# Nanobody mutations against a Gemmatimonadota sigma-70 region 2 protein

A tryptophan was the most distinctive residue of this site, a broad aromatic ring on a helical surface rich in arginines, glutamines and acidic side chains. The target was an RNA polymerase sigma-70 region 2 domain-containing protein from unclassified Gemmatimonadota, and the binder was a 124-residue nanobody (VHH).

Target sequence: MTQPLTPDACLVERMAAGDRGAGQELAERHRLSVYARVYAMLIDPGAAEQVVVQTFDQAWRSAREFKASAASPLAWLVGIARGLAERRKRWMARSDSPIEPPRS

Starting nanobody: QVQLQESGGGLVQAGGSLRLSCTTSGRTSSIDLDSWFRQAPGEEREFVGAITSDLDMKYYADSVKGRFTISRDNAKNTFYLQMNSLKTEDTAVYYCAAQPQITGFPTPEKYDYWGQGTQVTVSS

Structure prediction before any mutation:
């Protein structure tokens, strides 16, 4: 019998308080879902995986600013990921040069 | 300044295992990503894998996924590369490296700090 999962909102609240374990659990729980969304935008497995890591890194740094009344934690994560993926996609499409990371 | 030193390289038969260590000194809170790269003769440095400082998130090059694992021991200021199921294609000089800010694609020019390298040779 599996134990109930900690609610995502609780994990984000604990992340905001500095609990790295909560951040790790949130990332482990959702990284495949976030990856699927980013991959659909980039069609590049390596770029998608890197955007996923950036997503959770930014989520960790901005957890104190999460507003549960505005979005679910997953919607919040997908919002971060979409923004990062859009920046990466514009970079990739503009350049005829080898693929490079976003500069900022 | 951050200084990095690899150890644990050597000669191993294909199918074998080896664990590399990267000991860090002078580490500051501004380091976001600890990474492994490798360079075979005549090739450019190739990303192998990385671990983030805050959440210990790990990601790997496709060529090593499922065979290599990165871990960290903060008490020893050391991170590791466990290499299993080694192939002759894994023969290279392995470097540890550190990036002060995660800037997306892990290309060598984005890393400020590098070790001197340790040779790994996989014989058939």
């Amino acid at each position: 019998m599996t134990q109930p999962l900690t609610p995502d909102a609780c994990l984000v609240e604990r992340m905001a308080a500095g609990d790295r374990g909560a951040g790790q659990e949130l990332a482990e729980r959702h990284r495949l879902s976030v990856y699927a969304r980013v991959y659909a935008m980039l069609i590049d497995p390596g770029a998608a995986e890197q955007v996923v890591v950036q997503t959770f890194d930014q989520a960790w740094r901005s957890a104190r600013e999460f507003k549960a009344s505005a979005a679910s934690p997953l919607a919040w994560l997908v919002g971060i990921a979409r923004g990062l993926a859009e920046r990466r996609k514009r970079w990739m499409a503009r350049s005829d040069s080898p693929i490079e990371p976003p500069r900022s | 300044q951050v200084q990095l030193q690899e150890s644990g390289g050597g000669l191993v038969q294909a199918g074998g295992s080896l664990r590399l260590s990267c000991t860090t000194s002078g580490r500051t809170s501004s380091i976001d990503l600890d990474s492994w790269f490798r360079q075979a003769p005549g090739e450019e440095r190739e990303f192998v894998g990385a671990i983030t400082s805050d959440l210990d998130m790990k990601y790997y090059a496709d060529s090593v996924k499922g065979r290599f694992t990165i871990s960290r021991d903060n008490a020893k200021n050391t991170f590791y590369l466990q290499m299993n199921s080694l192939k002759t294609e894994d023969t290279a000089v392995y470097y540890c490296a550190a990036q002060p800010q995660i800037t997306g694609f892990p290309t060598p020019e984005k890393y400020d700090y590098w070790g001197q390298g340790t040779q790994v040779t996989v014989s058939s």

Every structure and outcome here came from a computer model's assessment of the interface, and none from an assay. Numbering is sequential along each chain and follows no antibody scheme. Each design was compared with the parent, meaning the best design up to that point, which was initially the starting nanobody.

## T103F

T103, in the binder's CDR3, only grazed target Q54. Replacing it with phenylalanine was predicted to weaken binding greatly. The model could not place the mutant reliably, so the cause was uncertain, though a large ring may not have fitted where the small threonine sat.

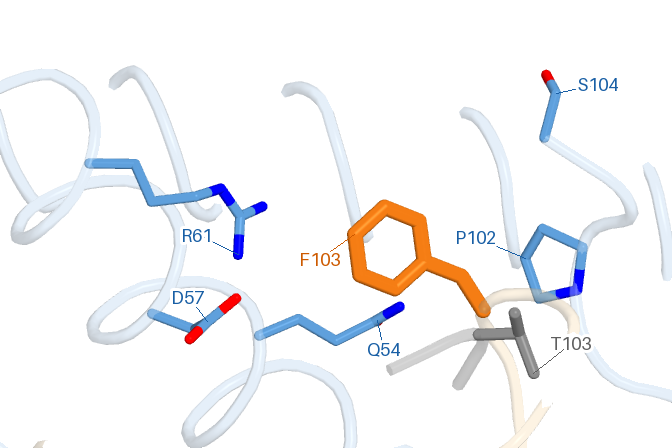
T103F, with the old side chain in gray, the new one in orange, and target residues including Q54, D57 and R61 in blue. Here and below, any dashes link polar atoms that lie close in one sampled model; a bond that most other predictions lack is treated as absent in the text.

## M57F

Binder M57, in CDR2, lay against target A27, V53 and F56. With phenylalanine there, predicted binding was sharply reduced, and no dependable bound structure emerged. Both side chains are hydrophobic, so shape was the likelier problem: methionine can bend to follow a surface that a rigid ring cannot.

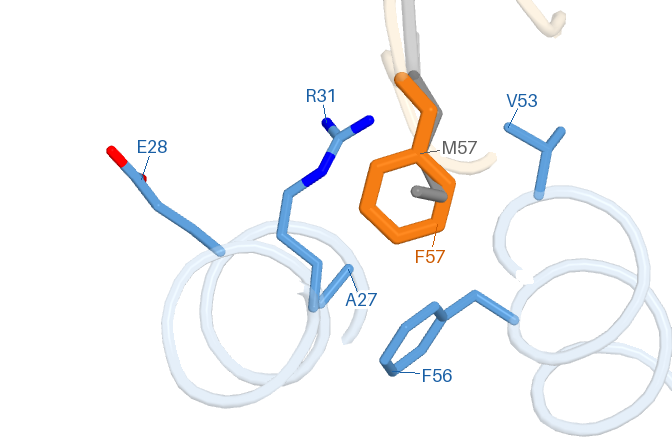
M57F beside target A27, R31, V53 and F56.

## Y59H

CDR2 residue Y59 rested on target E49, Q50 and V53. The histidine design was much less likely to bind, by the model. Its contacts could not be assigned, but the smaller, more polar ring probably covered this stretch of helix less well.

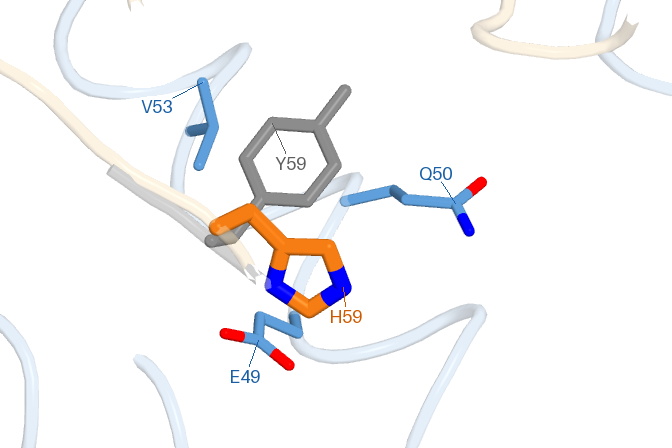
Y59H with target E49, Q50 and V53.

## L55D

L55 in CDR2 nestled among target G23, F56 and W60 and made a backbone hydrogen bond to Q24. Aspartate at this position was predicted to be strongly deleterious. No reliable complex was obtained, plausibly because a carboxylate is costly to strip of water and bury against aromatic rings.

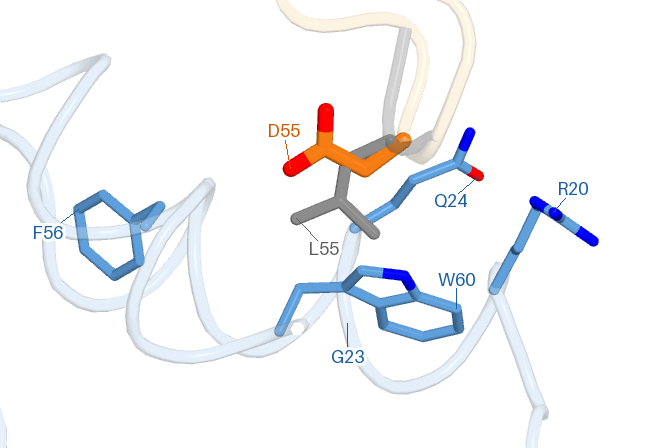
L55D among target G23, Q24, F56 and W60.

## L55F

The same binder leucine, next to target G23, F56 and W60, was changed to phenylalanine. Predicted binding fell steeply, and the nanobody's placement became uncertain. Hydrophobicity alone was apparently insufficient, and a flat ring may have been a poor substitute for leucine's branched tip.

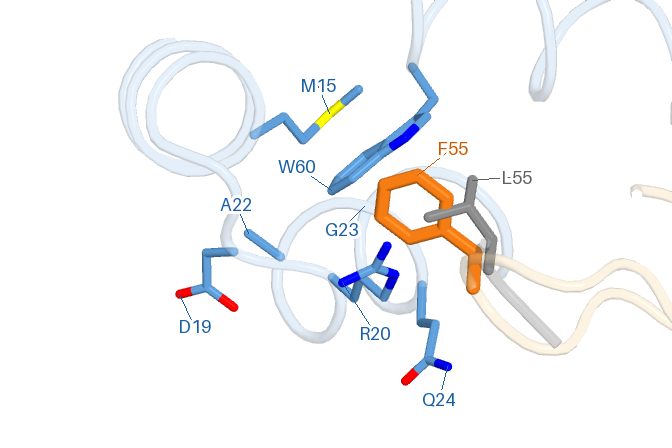
L55F near target R20, G23, Q24 and W60.

## L55W

Tryptophan was also tried in place of L55, at its contact with target G23, F56 and W60. This was predicted to weaken binding severely, leaving no trustworthy structure to inspect. Together with aspartate and phenylalanine, it suggested that the space over the target's glycine suited a nonpolar side chain of modest size.

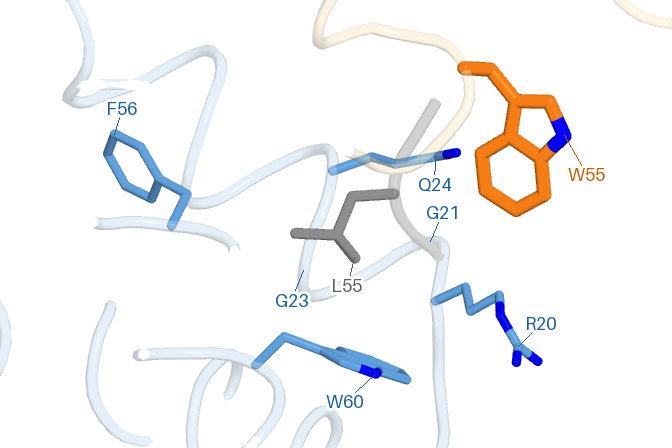
L55W alongside target G23, Q24, F56 and W60.

## F105R

In the parent, CDR3 residue F105 leaned on target R88 and P101. Mutation to arginine greatly reduced predicted binding. The model settled on no convincing arrangement, although losing the ring and bringing a positive charge toward target R88 could both have contributed.

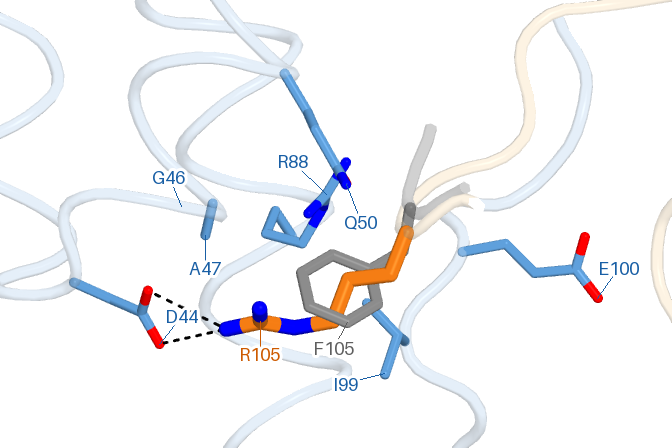
F105R with target D44, Q50, R88 and E100.

## D56G

Binder D56, in CDR2, made only glancing contact with target Q24. Glycine was predicted to be neutral, and the parent was retained. G56 had no persistent contact with the target, which suggested that the aspartate side chain had contributed little.

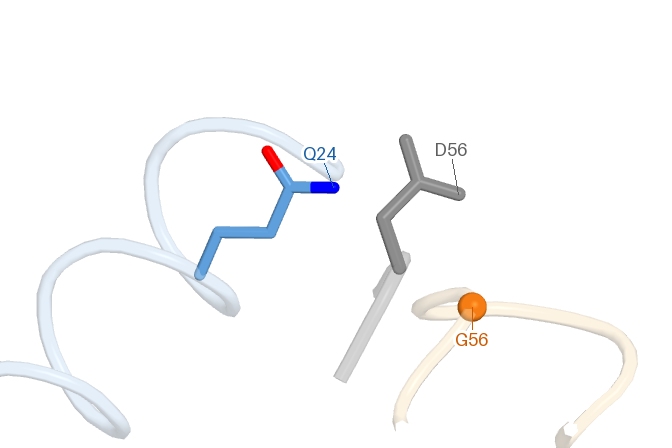
D56G next to target Q24.

## D56L

Leucine then replaced the same aspartate at the edge of target Q24. By the model, this design was far less likely to bind, and its position on the target was unresolved. Since glycine had been tolerated, loss of charge was an unlikely explanation. Aspartate and glycine both suit tight turns, so leucine may have disturbed the loop between binder L55 and M57.

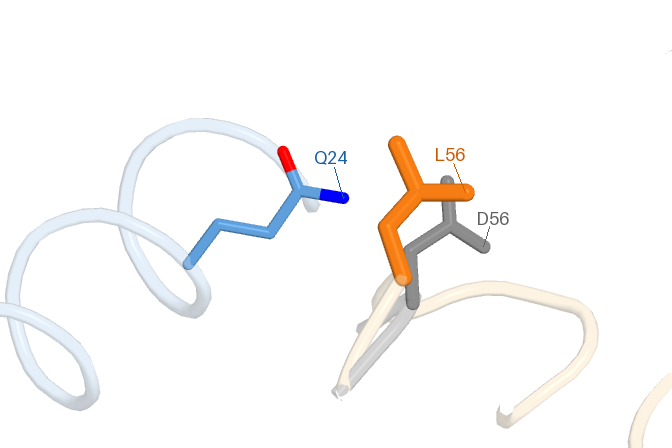
D56L next to target Q24.

## Y59D

This design exchanged binder Y59, which covered target E49, Q50 and V53, for aspartate. The mutation was predicted to be highly deleterious and gave no credible complex. Like histidine, aspartate would have offered less packing surface, and it may also have repelled target E49.

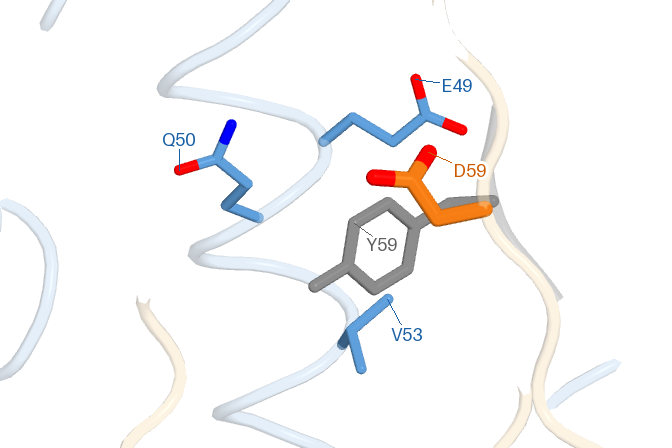
Y59D with target E49, Q50 and V53.

## P106N

P106 in CDR3 sat against target Q50. Asparagine here was predicted to strengthen binding greatly, and P106N became the parent.

N106 itself only brushed Q50, but the nanobody shifted on the target. Binder F105 left target R88 and settled onto V53 and Q54, while binder D54 was no longer close to the like-charged target D57. The benefit therefore seemed indirect: removing proline's backbone constraint may have let CDR3 lay its phenylalanine on the helix.

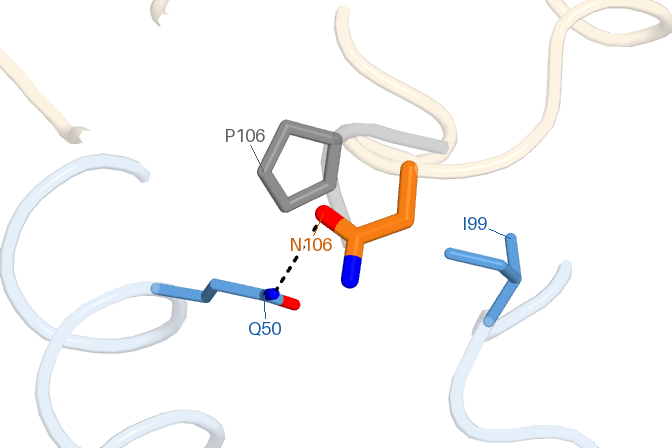
P106N beside target Q50 and I99.

## N106I

The binder's new N106, lightly touching target Q50, was changed to isoleucine. Predicted binding was much reduced relative to the P106N parent, with no well-defined complex. Proline and the beta-branched isoleucine both restrict the backbone more than asparagine does, so the loop may have needed asparagine's conformational range, or perhaps its polarity.

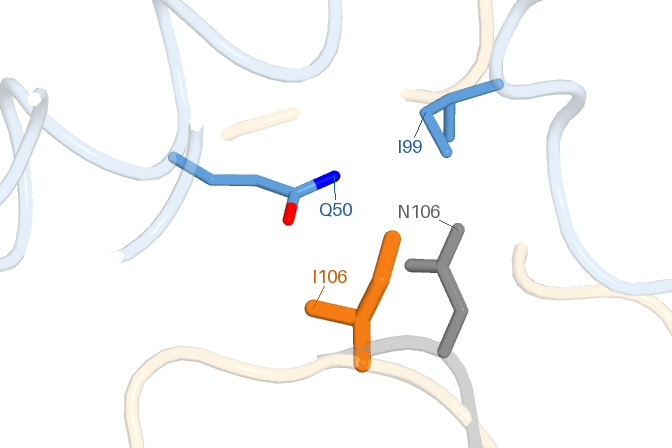
N106I beside target Q50 and I99.

## T107D

CDR3 residue T107 had no lasting contact with the target. With aspartate in its place, predicted binding was essentially unchanged, so the mutation was not carried forward. D107 also stayed out of contact, which probably explained the tolerance. Elsewhere, binder D54 came near target D57 again without an evident net cost.

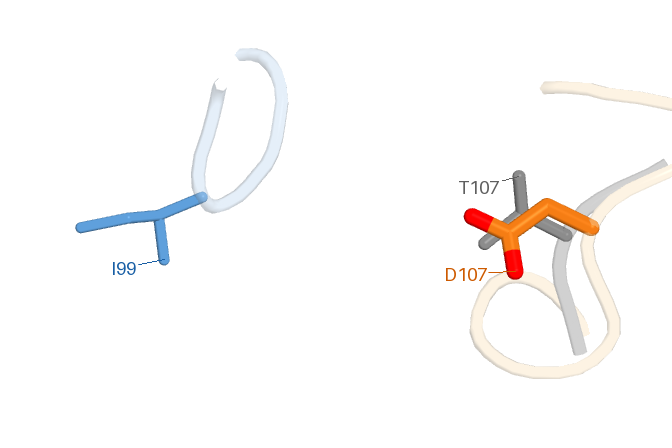
T107D with target I99.

## F105P

Binder F105, which now lay across target Q50, V53 and Q54, was mutated to proline. This was predicted to weaken binding substantially. The nanobody shifted, P105 met target R88, and binder Y59 gained contact with V53 but lost its hydrogen bond to Q50. Both proline and the earlier arginine removed the aromatic ring, suggesting that it mattered in either arrangement of CDR3.

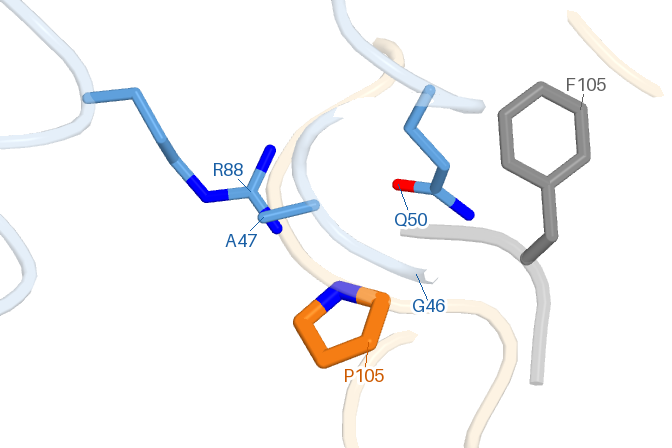
F105P among target G46, A47, Q50 and R88.

## I31W

I31, in CDR1, made no consistent contact with the target. Tryptophan at this position left the design far less likely to bind, by the model, and without a reliable placement. The contacts did not explain this result, though the bulky ring might have disrupted the nanobody's own loop packing.

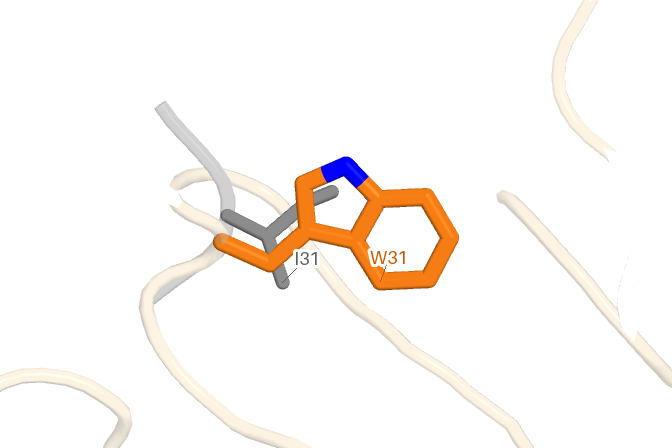
I31W, with no target residue near enough to be drawn.

## D32R

CDR1 residue D32 lay against target R61 and formed a salt bridge with it, but was also near the negatively charged target D57. Reversing the charge with arginine improved predicted binding, making D32R/P106N the parent.

R32 formed a salt bridge with target D57 and still rested against R61, now a like charge. Binder M57 regained contact with target A27, binder Q101 gained a hydrogen bond to target R103, and binder D54 moved close to target D57. One salt bridge had been traded for another, so the advantage may have come from arginine's reach and from offsetting the negative charge around target D57.

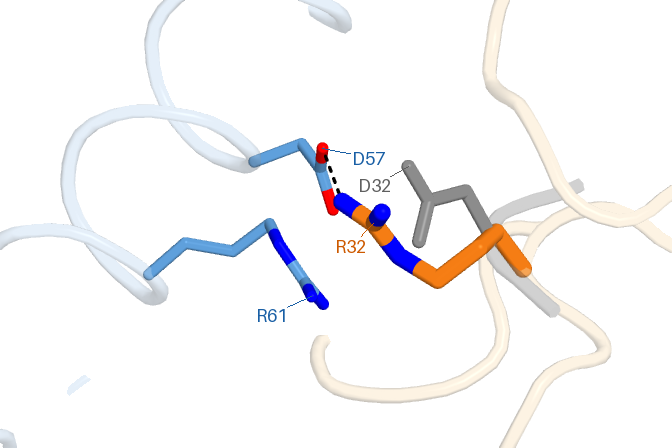
D32R with target D57 and R61.

## D54L

Binder D54, in CDR2, formed a salt bridge with target R20 and both touched and hydrogen-bonded to W60, while lying near the like-charged target D57. Leucine was predicted to be deleterious and was not kept. L54 still contacted W60, and binder S53 gained a backbone hydrogen bond to R20, but the aspartate's polar interactions were gone. They were apparently worth more than relief from the repulsion.

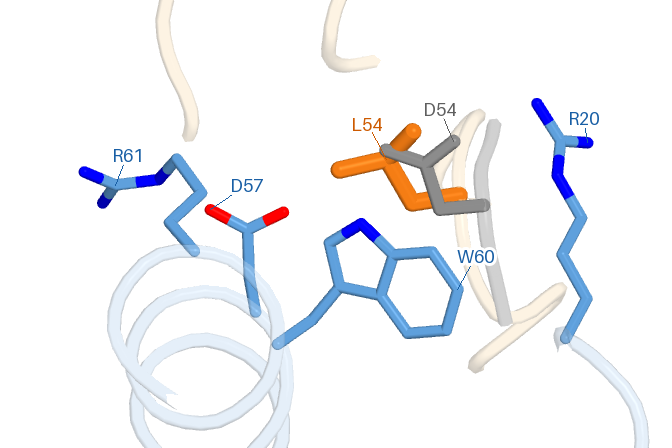
D54L among target R20, D57, W60 and R61.

## Q101D

Q101 in CDR3 lay along target R103 and hydrogen-bonded to it. Changing it to aspartate left predicted binding about the same, and the parent stayed D32R/P106N. Despite its complementary charge, the shorter D101 made no stable target contact, so the link to R103 seemed dispensable.

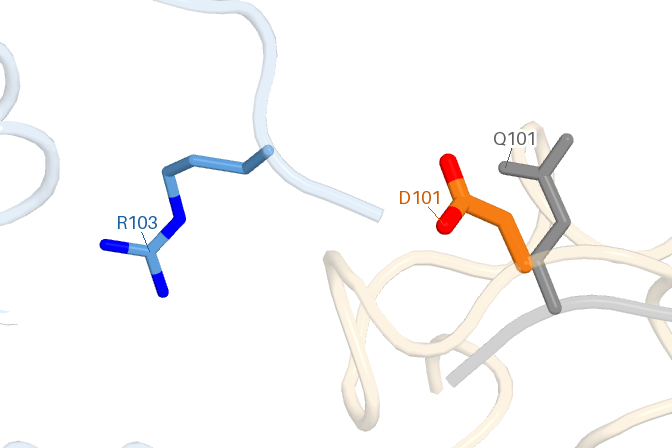
Q101D near target R103.

## I102V

CDR3 residue I102 contacted target D57 and made a backbone hydrogen bond to Q54. Trimming it to valine was predicted to be beneficial, and the mutation was kept.

V102 preserved both interactions and also fitted against Q54. Binder L55 gained contact with target R20, while binder Q101 lost its hold on R103. The smaller side chain may have allowed closer seating on the helices, at the price of a contact that Q101D had already suggested was minor.

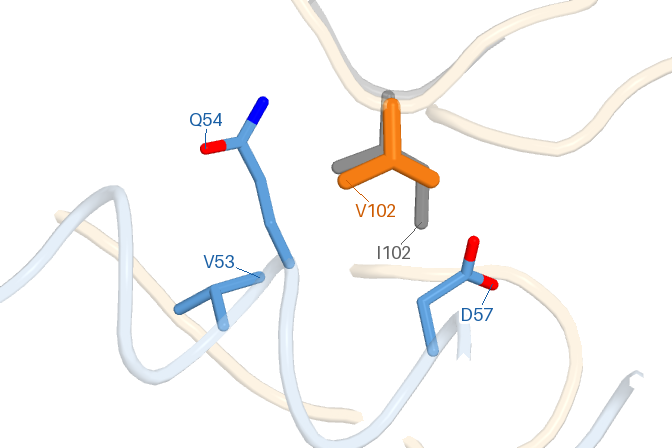
I102V beside target V53, Q54 and D57.

## D32R/I102V/P106N

The best design of the series carried D32R/I102V/P106N. Its predicted binding was greatly improved over the starting nanobody, and its interface was modelled with confidence.

Final nanobody: QVQLQESGGGLVQAGGSLRLSCTTSGRTSSIRLDSWFRQAPGEEREFVGAITSDLDMKYYADSVKGRFTISRDNAKNTFYLQMNSLKTEDTAVYYCAAQPQVTGFNTPEKYDYWGQGTQVTVSS

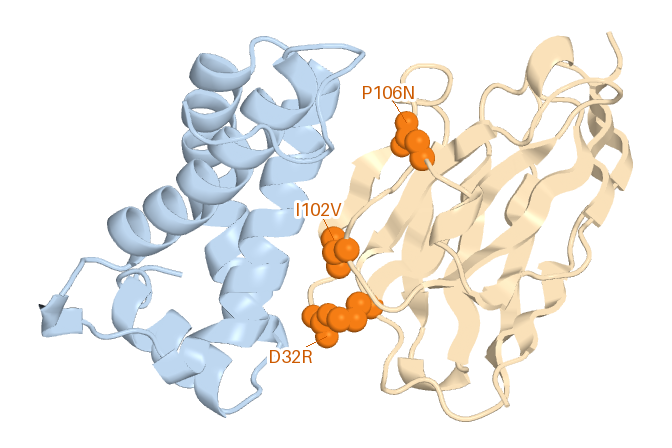
The whole final complex, with the target in pale blue, the binder in pale orange and the D32R/I102V/P106N side chains as orange spheres.

## What this target wanted from a binder

The predictions favored closely fitted, nonaromatic hydrophobic side chains in CDR2: L55 against target G23, F56 and W60, and M57 against A27, V53 and F56. Aromatic rings were preferred at binder Y59, over target G46, E49 and Q50, and at F105, over Q50, V53 and Q54. In CDR3, the model also favored a compact valine at 102 and asparagine at 106, which seemed to help position F105.

Around this packing, the preferred design paired binder R32 with target D57 and binder D54 with target R20 and W60. Framework K65 formed a salt bridge with target E49, although no mutation tested its importance.

The predictions argued against rings at binder positions 55 and 57, an acid at 55, loss of the aspartate at 54, and replacement of Y59 or F105. They also disfavored the hydrophobic substitutions tried at 31, 56, 103 and 106, so a position with little target contact was not necessarily free to change.